The target is the Dicer dsRNA-binding fold domain of Dicer-like protein 2 from Emericella nidulans.

Target sequence: AMQHLVHFCDTLPRQNYVEDKPEFSFERNDGGLLRAKVILPSSVNPKVRRAEGKAWWKTERAAKKEAAFYAYKALYEHGLVNDNLLPLTKSREFT

Starting antibody Fv, with the heavy chain (HC) and light chain (LC) each numbered sequentially: VH: QITLKESGPTLVKPTQTLTLTCTFSGFSLSTSDLRLSWIRQPPGKALEWLALIWYDGGRLNNPSLKSRLTVTKDTSKNQVVLTMTNMDPVDTATYYCARENYDDSFDYWGQGTLVTVSS VL: DIQMTQSPSSLSTSVGDRVTITCRASQGIDDFLAWYQQKPGKAPKLLIYEATSLQSGVASRFSGSGSGTDFTFTISSLQPEDVATYFCQQDLGESDTFGQGTKLEIK

Here is the predicted structure of the unmutated complex.
């Protein structure tokens, strides 16, 4: 998912100085676990520009992978990327 | 250049509270998203992760031990402190502190300190 | 919580031989797996992170493969200094869990 999301951002038109990478931020619950949010470059359709993980993770890397999955899924559902599935993993049991 | 060292008592009586200090150098918790963990290894047995603390003071305990564990840090001294209550002979182990990097693996470890819980 | 089952528990082989050790996770952990080497009386040393990536300063005869639930650690040509216990560690779950280890000896 992360690789596909980064690749999508690299394909965006570079007409002004805008960010060309996903930006991640985190929130922490009372137990110390993390959830990520991702914001795509400002040239992306505002309706699919933001995504958020739904689960809480021990590591930033796991939280990022989930947020990236939902971001790419939204891009796919709006016809902005091809039919390749994003793996958060082939298994979803740890969500 | 990166080092971690555990210090504290090596003998503790049952029911007492164990306090261990990890003193580190060669990196800073205040300027990175690194984590420090406490991990123990009973003689001849597998490693068991105990708890961690993030650079920003966030912490997480092993759920099976969470009521017994407290982790704090003192950034001015480059120290992380583990407190473990109600020690029992089964808690006899070598206790390590270790740094967890961005790749979610423990890339630097202290030498460990053996803590024996015996009357 | 996520259990790690490691096999074999011990292995005795010759210098120059290929060594293969496996870990299986009780549920999918993607690539959230690391391999460590531990010599007697010493702290563990990280060899492989993210299932397949070689840690800086680690010899290229060490490698890791797999994703999901089944993972393999390989030493392509065993050297005398490789006598140690090797174990895996997952870090996707709410707590880290470690394999019980594989004790590697030379005949």
């Amino acid at each position: 998912a992360m690789q596909h999301l980064v690749h999508f951002c690299d394909t965006l038109p570079r007409q002004n100085y805008v960010e060309d990478k996903p930006e991640f931020s985190f929130e922490r619950n009372d137990g110390g676990l993390l959830r990520a949010k991702v914001i795509l470059p400002s040239s992306v359709n505002p309706k699919v520009r933001r995504a958020e993980g739904k689960a809480w993770w021990k590591t930033e890397r796991a939280a990022k992978k989930e947020a990236a999955f939902y971001a790419y899924k939204a891009l796919y559902e709006h016809g902005l990327v091809n039919d390749n599935l994003l793996p958060l993993t082939k298994s979803r049991e740890f969500t | 250049q990166i080092t971690l060292k555990e210090s504290g008592p090596t003998l503790v009586k049952p029911t007492q509270t164990l306090t261990l200090t990890c003193t580190f150098s060669g990196f800073s918790l205040s300027t990175s998203d690194l984590r420090l963990s406490w991990i123990r290894q009973p003689p001849g047995k597998a490693l068991e992760w105990l708890a961690l603390i993030w650079y920003d003071g966030g912490r997480l305990n092993n759920p099976s031990l969470k009521s017994r564990l407290t982790v704090t840090k003192d950034t001015s001294k480059n120290q992380v402190v583990l407190t473990m209550t109600n020690m029992d002979p089964v808690d006899t182990a070598t206790y390590y502190c270790a740094r967890e990097n961005y790749d979610d693996s423990f890339d630097y470890w202290g030498q460990g300190t053996l803590v024996t819980v015996s009357s | 919580d996520i259990q790690m089952t490691q096999s074999p528990s011990s292995l005795s082989t010759s210098v120059g031989d290929r060594v293969t050790i496996t870990c299986r996770a009780s549920q999918g952990i993607d690539d959230f797996l690391a391999w460590y080497q531990q010599k007697p009386g010493k702290a563990p040393k990280l060899l492989i992170y993210e299932a397949t990536s070689l840690q800086s300063g680690v010899a290229s005869r060490f490698s890791g493969s797999g994703s999901g639930t089944d993972f393999t650690f390989t030493i392509s040509s065993l050297q005398p200094e490789d006598v140690a216990t090797y174990f895996c560690q997952q870090d996707l779950g709410e707590s880290d869990t470690f394999g019980q280890g594989t004790k590697l000896e030379i005949k």

All structures and mutation effects described here come from computational prediction, not from measurement.

The first variant changes HC aspartate 104 to tyrosine, in CDR-H3, and is just as poor a predicted binder as the start. A small acid gives way to a large aromatic ring, but neither design is placed reliably on the target, so there are no contacts to compare. The starting design remains the current lead.

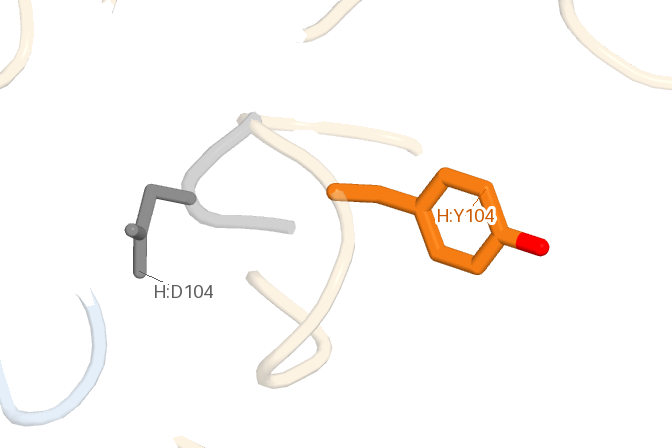
HC aspartate 104 to tyrosine, with the old binder overlaid on the new pose, the old side chain in gray and the new in orange; target residues, blue in close-ups, are too distant to be drawn here. Here and below, any dashes link polar atoms that lie close in one sampled model; the text counts only contacts that most of the models share.

Mutating LC glutamate 94 to glycine, in CDR-L3, leaves predicted binding equally weak. The loop loses a charge and gains backbone freedom, yet the antibody still has no dependable position on the target. The mutation is dropped.

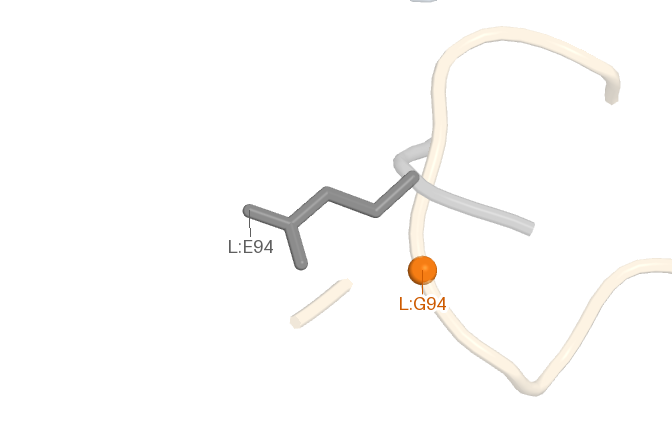
LC glutamate 94 to glycine, with no target residue near enough to be drawn.

A variant combining HC arginine 59 to threonine, LC phenylalanine 32 to threonine and LC glycine 93 to glutamate makes no predicted difference. These mutations remove a positive charge from CDR-H2, take a ring out of CDR-L1 and add an acid to CDR-L3. The binding mode stays unresolved, and none is kept.

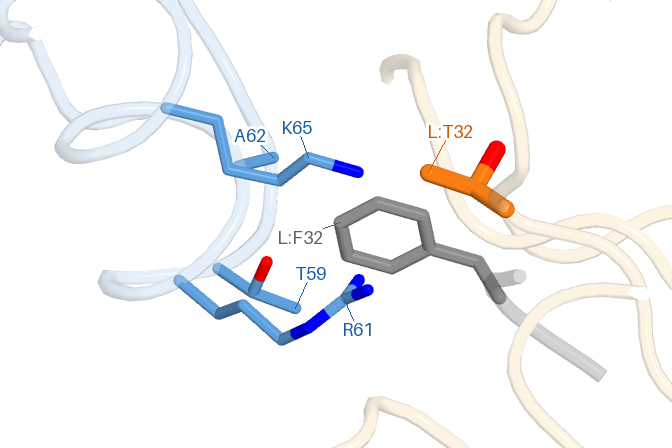
LC phenylalanine 32 to threonine, with target Thr59, Arg61, Ala62 and Lys65.

With HC aspartate 56 to glutamine, in CDR-H2, predicted affinity stays as low as before. Swapping the acid for a longer, neutral amide yields no trustworthy complex, so the result says little about what this position prefers. HC Asp56 stays.

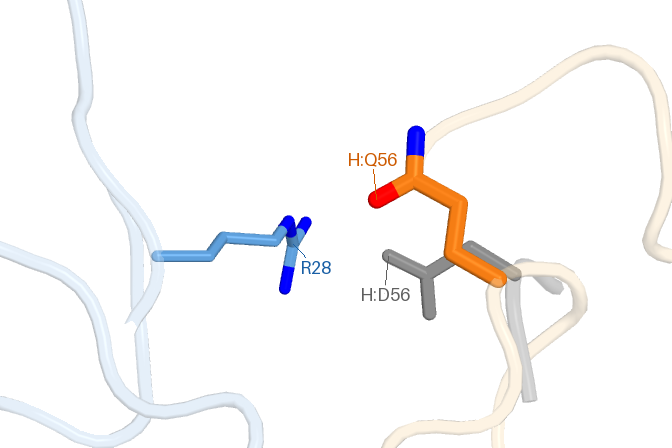
HC aspartate 56 to glutamine, with target Arg28 and the old binder overlaid on the new pose.

Changing LC glutamine 27 to asparagine, in CDR-L1, has a neutral predicted effect. The amide side chain is one carbon shorter, and the placement of the antibody is as uncertain as ever. The starting design is still the current lead.

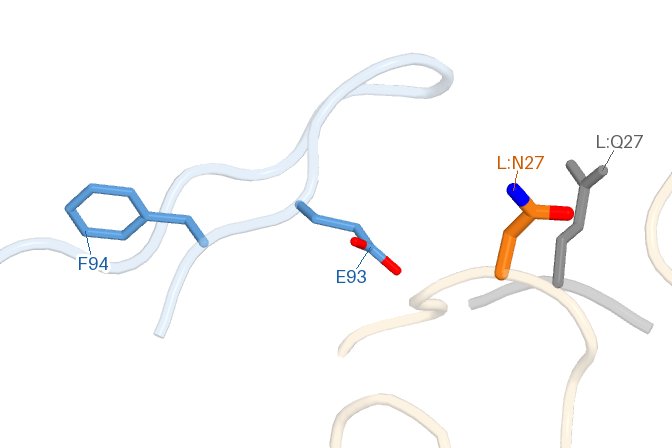
LC glutamine 27 to asparagine, with target Glu93 and Phe94.

Mutating HC tryptophan 54 to phenylalanine, in CDR-H2, gives a slight predicted gain. Where the tryptophan design has no reliable contacts, this one settles on the target, with HC Phe54 lying against target Arg28 and Leu34. An aromatic ring suits both the flat guanidinium group of arginine and the hydrocarbon of leucine. Tryptophan offers similar chemistry, so the likely difference is size: a single ring may fit where the fused pair does not. This variant becomes the current lead.

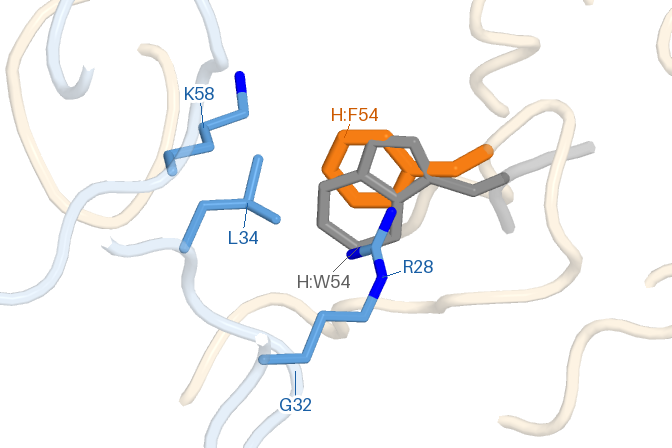
HC tryptophan 54 to phenylalanine, with target Arg28, Gly32, Leu34 and Lys58.

Changing LC aspartate 91 to serine, in CDR-L3, is predicted to strengthen binding. The aspartate forms a salt bridge with target Lys58, whereas the serine only grazes target Lys58 and Thr59, so the contacts alone do not explain the gain. One possibility is that the lysine, which can also pair with HC Glu100, does not repay the cost of stripping water from another carboxylate. A small, neutral side chain would reduce that cost. LC Ser91 joins HC Phe54 in the current lead.

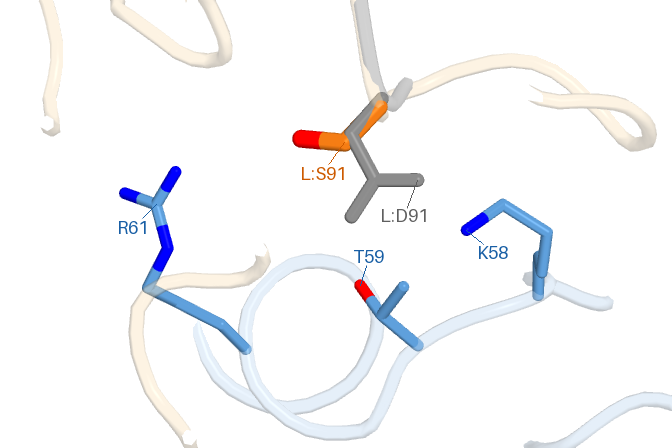
LC aspartate 91 to serine, with target Lys58, Thr59 and Arg61.

Predicted affinity is about the same after mutating HC phenylalanine 54 to tyrosine. The ring still rests on target Arg28 and Leu34, and the tyrosine adds a hydrogen bond to the backbone of target Lys58. Elsewhere, LC Asp30 meets target Thr95 and LC Phe32 meets target Phe94, while HC Arg35 comes close to the similarly charged target Lys58. That repulsion may offset the added contacts. The current lead keeps its phenylalanine.

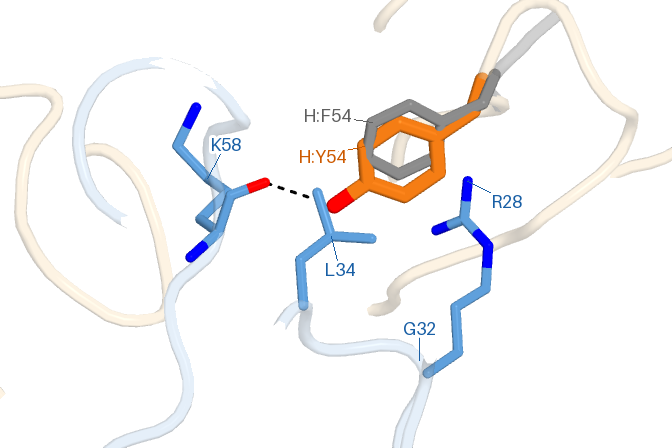
HC phenylalanine 54 to tyrosine, with target Arg28, Gly32, Leu34 and Lys58 and the old binder overlaid on the new pose.

Mutating LC serine 91 to histidine produces a far poorer predicted binder. The serine sits lightly against target Lys58 and Thr59, but with histidine the whole complex loses its defined arrangement. There is probably too little room here for a ring, a reminder that a residue with little contact need not have free space around it. LC Ser91 is retained.

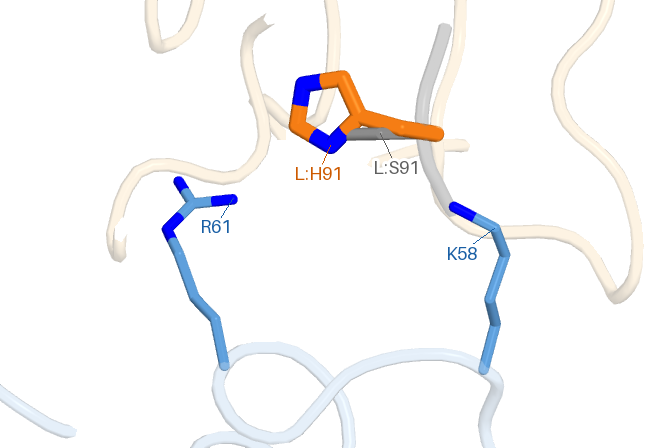
LC serine 91 to histidine, with target Lys58 and Arg61.

Together, HC serine 32 to arginine, HC serine 105 to alanine and LC serine 95 to glutamate leave predicted binding essentially unchanged. In CDR-H1, HC Ser32 hardly reaches target Glu60, while the arginine lies along it and forms a salt bridge, though it also approaches the positive target Lys64. HC position 105, in CDR-H3, makes no consistent target contact in either form, and LC position 95, in CDR-L3, only skims target Lys58 before and after.

The surrounding contacts shift as well. HC Phe54 exchanges target Leu34 for Lys58, HC Asp56 settles against target Arg28, LC Asp30 reaches target Leu88, and HC Glu100 loses its salbridge partner, target Lys58. These changes may simply cancel, and none of the three mutations is carried forward.

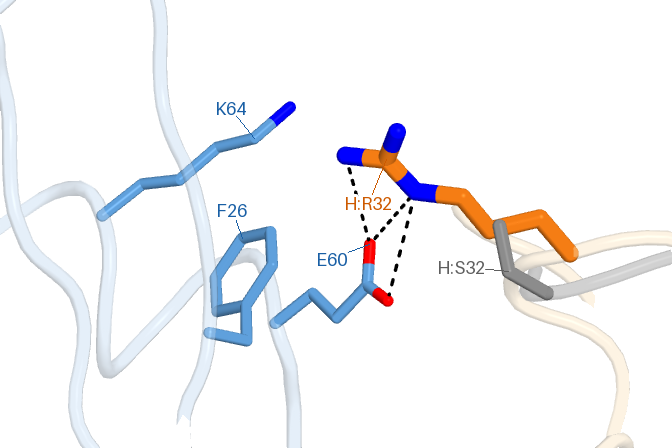
HC serine 32 to arginine, with target Phe26, Glu60 and Lys64 and the old binder overlaid on the new pose.

Changing HC phenylalanine 54 to histidine brings neither a clear predicted gain nor a loss. The histidine stays against target Arg28 and hydrogen bonds to it, but gives up target Leu34. HC Arg35 now touches target Thr59 and nears the like charge of target Lys58, LC Gln27 hydrogen bonds to the backbone of target Phe94, and HC Leu60 leaves target Gly32. Since phenylalanine, tyrosine and histidine perform alike, having a single ring seems to matter more here than its polarity. The current lead is unchanged.

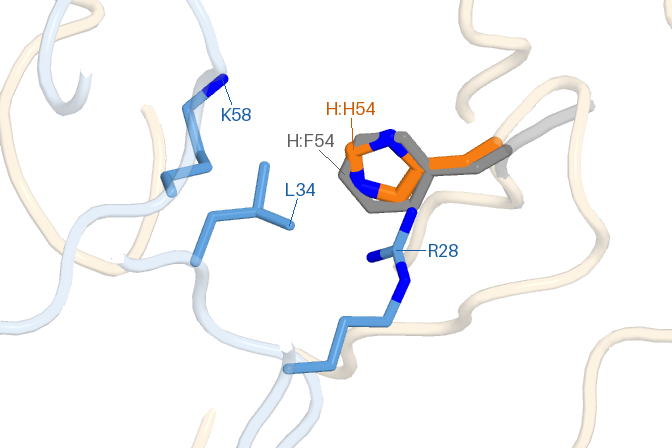
HC phenylalanine 54 to histidine, with target Arg28, Leu34 and Lys58 and the old binder overlaid on the new pose.

For LC glutamate 94 to proline, the predicted effect is positive. Both residues make only glancing contact with target Leu33 and Lys58, and the new packing of HC Arg35 against target Thr59 lies elsewhere, so direct contacts explain little. Proline restricts the backbone and may hold CDR-L3 in a shape that suits the target. That would fit the lack of benefit from glycine, which also removes the charge, although glycine is tested only in a design with no settled binding mode. LC Pro94 enters the current lead.

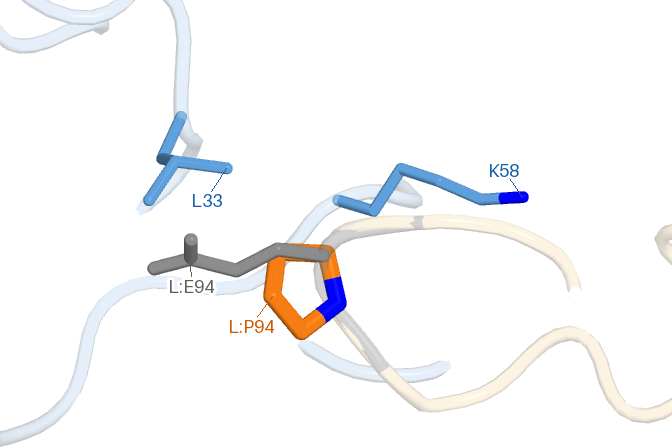
LC glutamate 94 to proline, with target Leu33 and Lys58 and the old binder overlaid on the new pose.

Combining HC aspartate 33 to asparagine, HC leucine 52 to serine and LC serine 91 to tyrosine causes a large predicted loss. In the current lead, HC Asp33 of CDR-H1 lies against target Glu60 despite their shared charge, HC Leu52 of CDR-H2 rests on target Lys58, and LC Ser91 brushes target Lys58 and Thr59. The variant has no credible docking arrangement. A ring at LC position 91 is a plausible cause, given the histidine result, but so is the loss of the leucine's hydrophobic surface, and the asparagine's effect cannot be separated from either. All three are discarded.

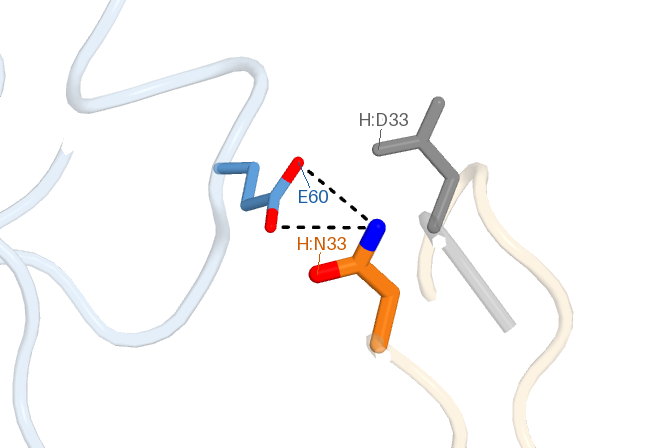
HC aspartate 33 to asparagine, with target Glu60.

On its own, HC serine 32 to arginine leaves predicted affinity about level. The serine has no lasting target contact in the current lead, whereas the arginine reaches target Phe26 and forms a salt bridge with target Glu60. HC Tyr102 also gains contact with target Arg61, and LC Asp30 pairs with target Lys90. In exchange, HC Arg35 leaves target Thr59, HC Leu52 leaves target Lys58, and HC Tyr55 loses its hydrogen bond to target Glu60. The new interactions appear only to replace the old ones, and the variant is set aside.

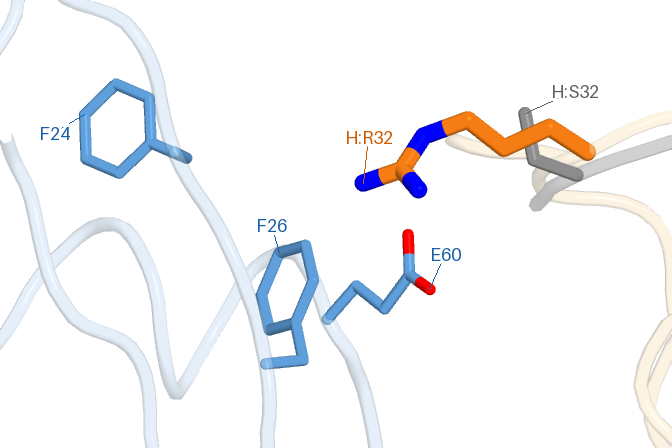
HC serine 32 to arginine, with target Phe24, Phe26 and Glu60.

A variant carrying HC serine 32 to arginine, HC glycine 58 to alanine and HC aspartate 103 to tyrosine is a slightly better predicted binder. The arginine again makes a salt bridge to target Glu60 that the serine cannot. In CDR-H2, the methyl group of HC Ala58 turns a marginal contact with target Arg28 into real packing, while HC position 103 in CDR-H3 stays at the fringe of target Arg61. HC Tyr102 gains packing against that arginine as LC Glu50 loses it, HC Arg35 leaves target Thr59, and the hydrogen bond from HC Tyr55 to target Glu60 disappears.

Because HC Arg32 alone is neutral, the small gain probably involves the alanine, the tyrosine or the combination, but neither of those mutations is tested separately. All three pass into the current lead.

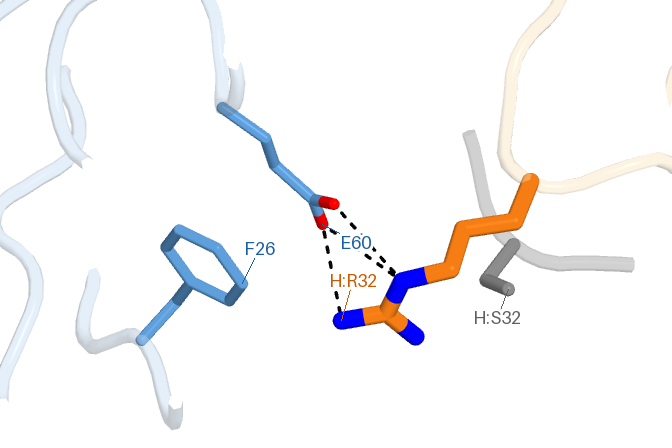
HC serine 32 to arginine, with target Phe26 and Glu60.

Mutating LC glycine 93 to tyrosine, in CDR-L3, has no appreciable predicted effect. The glycine only just reaches target Lys58, whereas the tyrosine lies against target Trp57, and neighboring LC Pro94 closes in on target Lys58. Aromatic pairing is usually favorable, so the contacts do not account for the flat result. LC Gly93 stays.

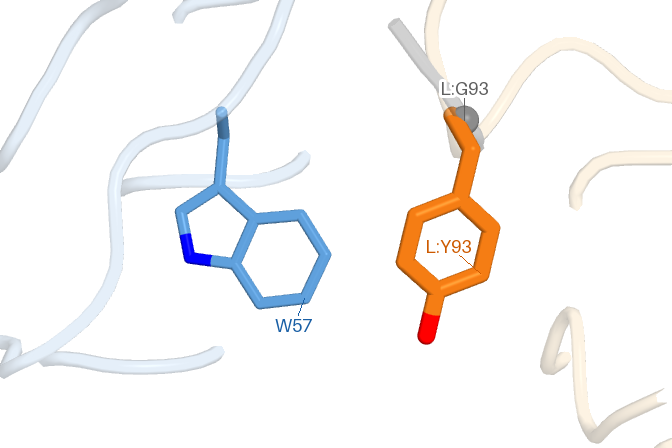
LC glycine 93 to tyrosine, with target Trp57.

The best design overall carries HC Arg32, Phe54, Ala58 and Tyr103 together with LC Ser91 and Pro94. It is a far better predicted binder than the start, although confidence in its modelled interface is only moderate.

Final design: VH: QITLKESGPTLVKPTQTLTLTCTFSGFSLSTRDLRLSWIRQPPGKALEWLALIFYDGARLNNPSLKSRLTVTKDTSKNQVVLTMTNMDPVDTATYYCARENYYDSFDYWGQGTLVTVSS VL: DIQMTQSPSSLSTSVGDRVTITCRASQGIDDFLAWYQQKPGKAPKLLIYEATSLQSGVASRFSGSGSGTDFTFTISSLQPEDVATYFCQQSLGPSDTFGQGTKLEIK

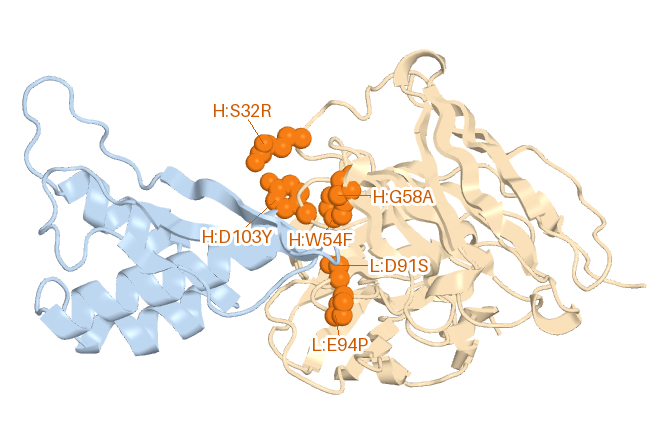
The whole final complex, with the target in pale blue, the binder in pale orange and the side chains that differ from the start as orange spheres.

The predictions favor a binder that meets this target's basic surface with acids, backed by aromatic and aliphatic packing. Target Lys58 pairs with HC Glu100 and LC Asp96 and is flanked by HC Leu52 and Leu60. On the target helix, Arg61 pairs with HC Asp104, LC Asp31 and LC Glu50, and Lys65 with LC Asp30 and Asp31, while HC Tyr102 and LC Phe32 supply rings. Target Arg28 takes a salt bridge from HC Asp56 and packing from HC Phe54 and Ala58, target Trp57 meets LC Leu92, and target Glu60 pairs with HC Arg32. Most of these roles are read from the modelled complex rather than from isolated mutations.

The clearest predicted preferences are for a single aromatic ring at HC position 54, a small neutral residue such as serine at LC position 91, and proline at LC position 94. The predictions argue against tryptophan at HC position 54 and bulky rings at LC position 91. They also discourage adding a salt bridge, hydrogen bond or aromatic contact for its own sake, since on this surface such additions often leave predicted affinity where it is.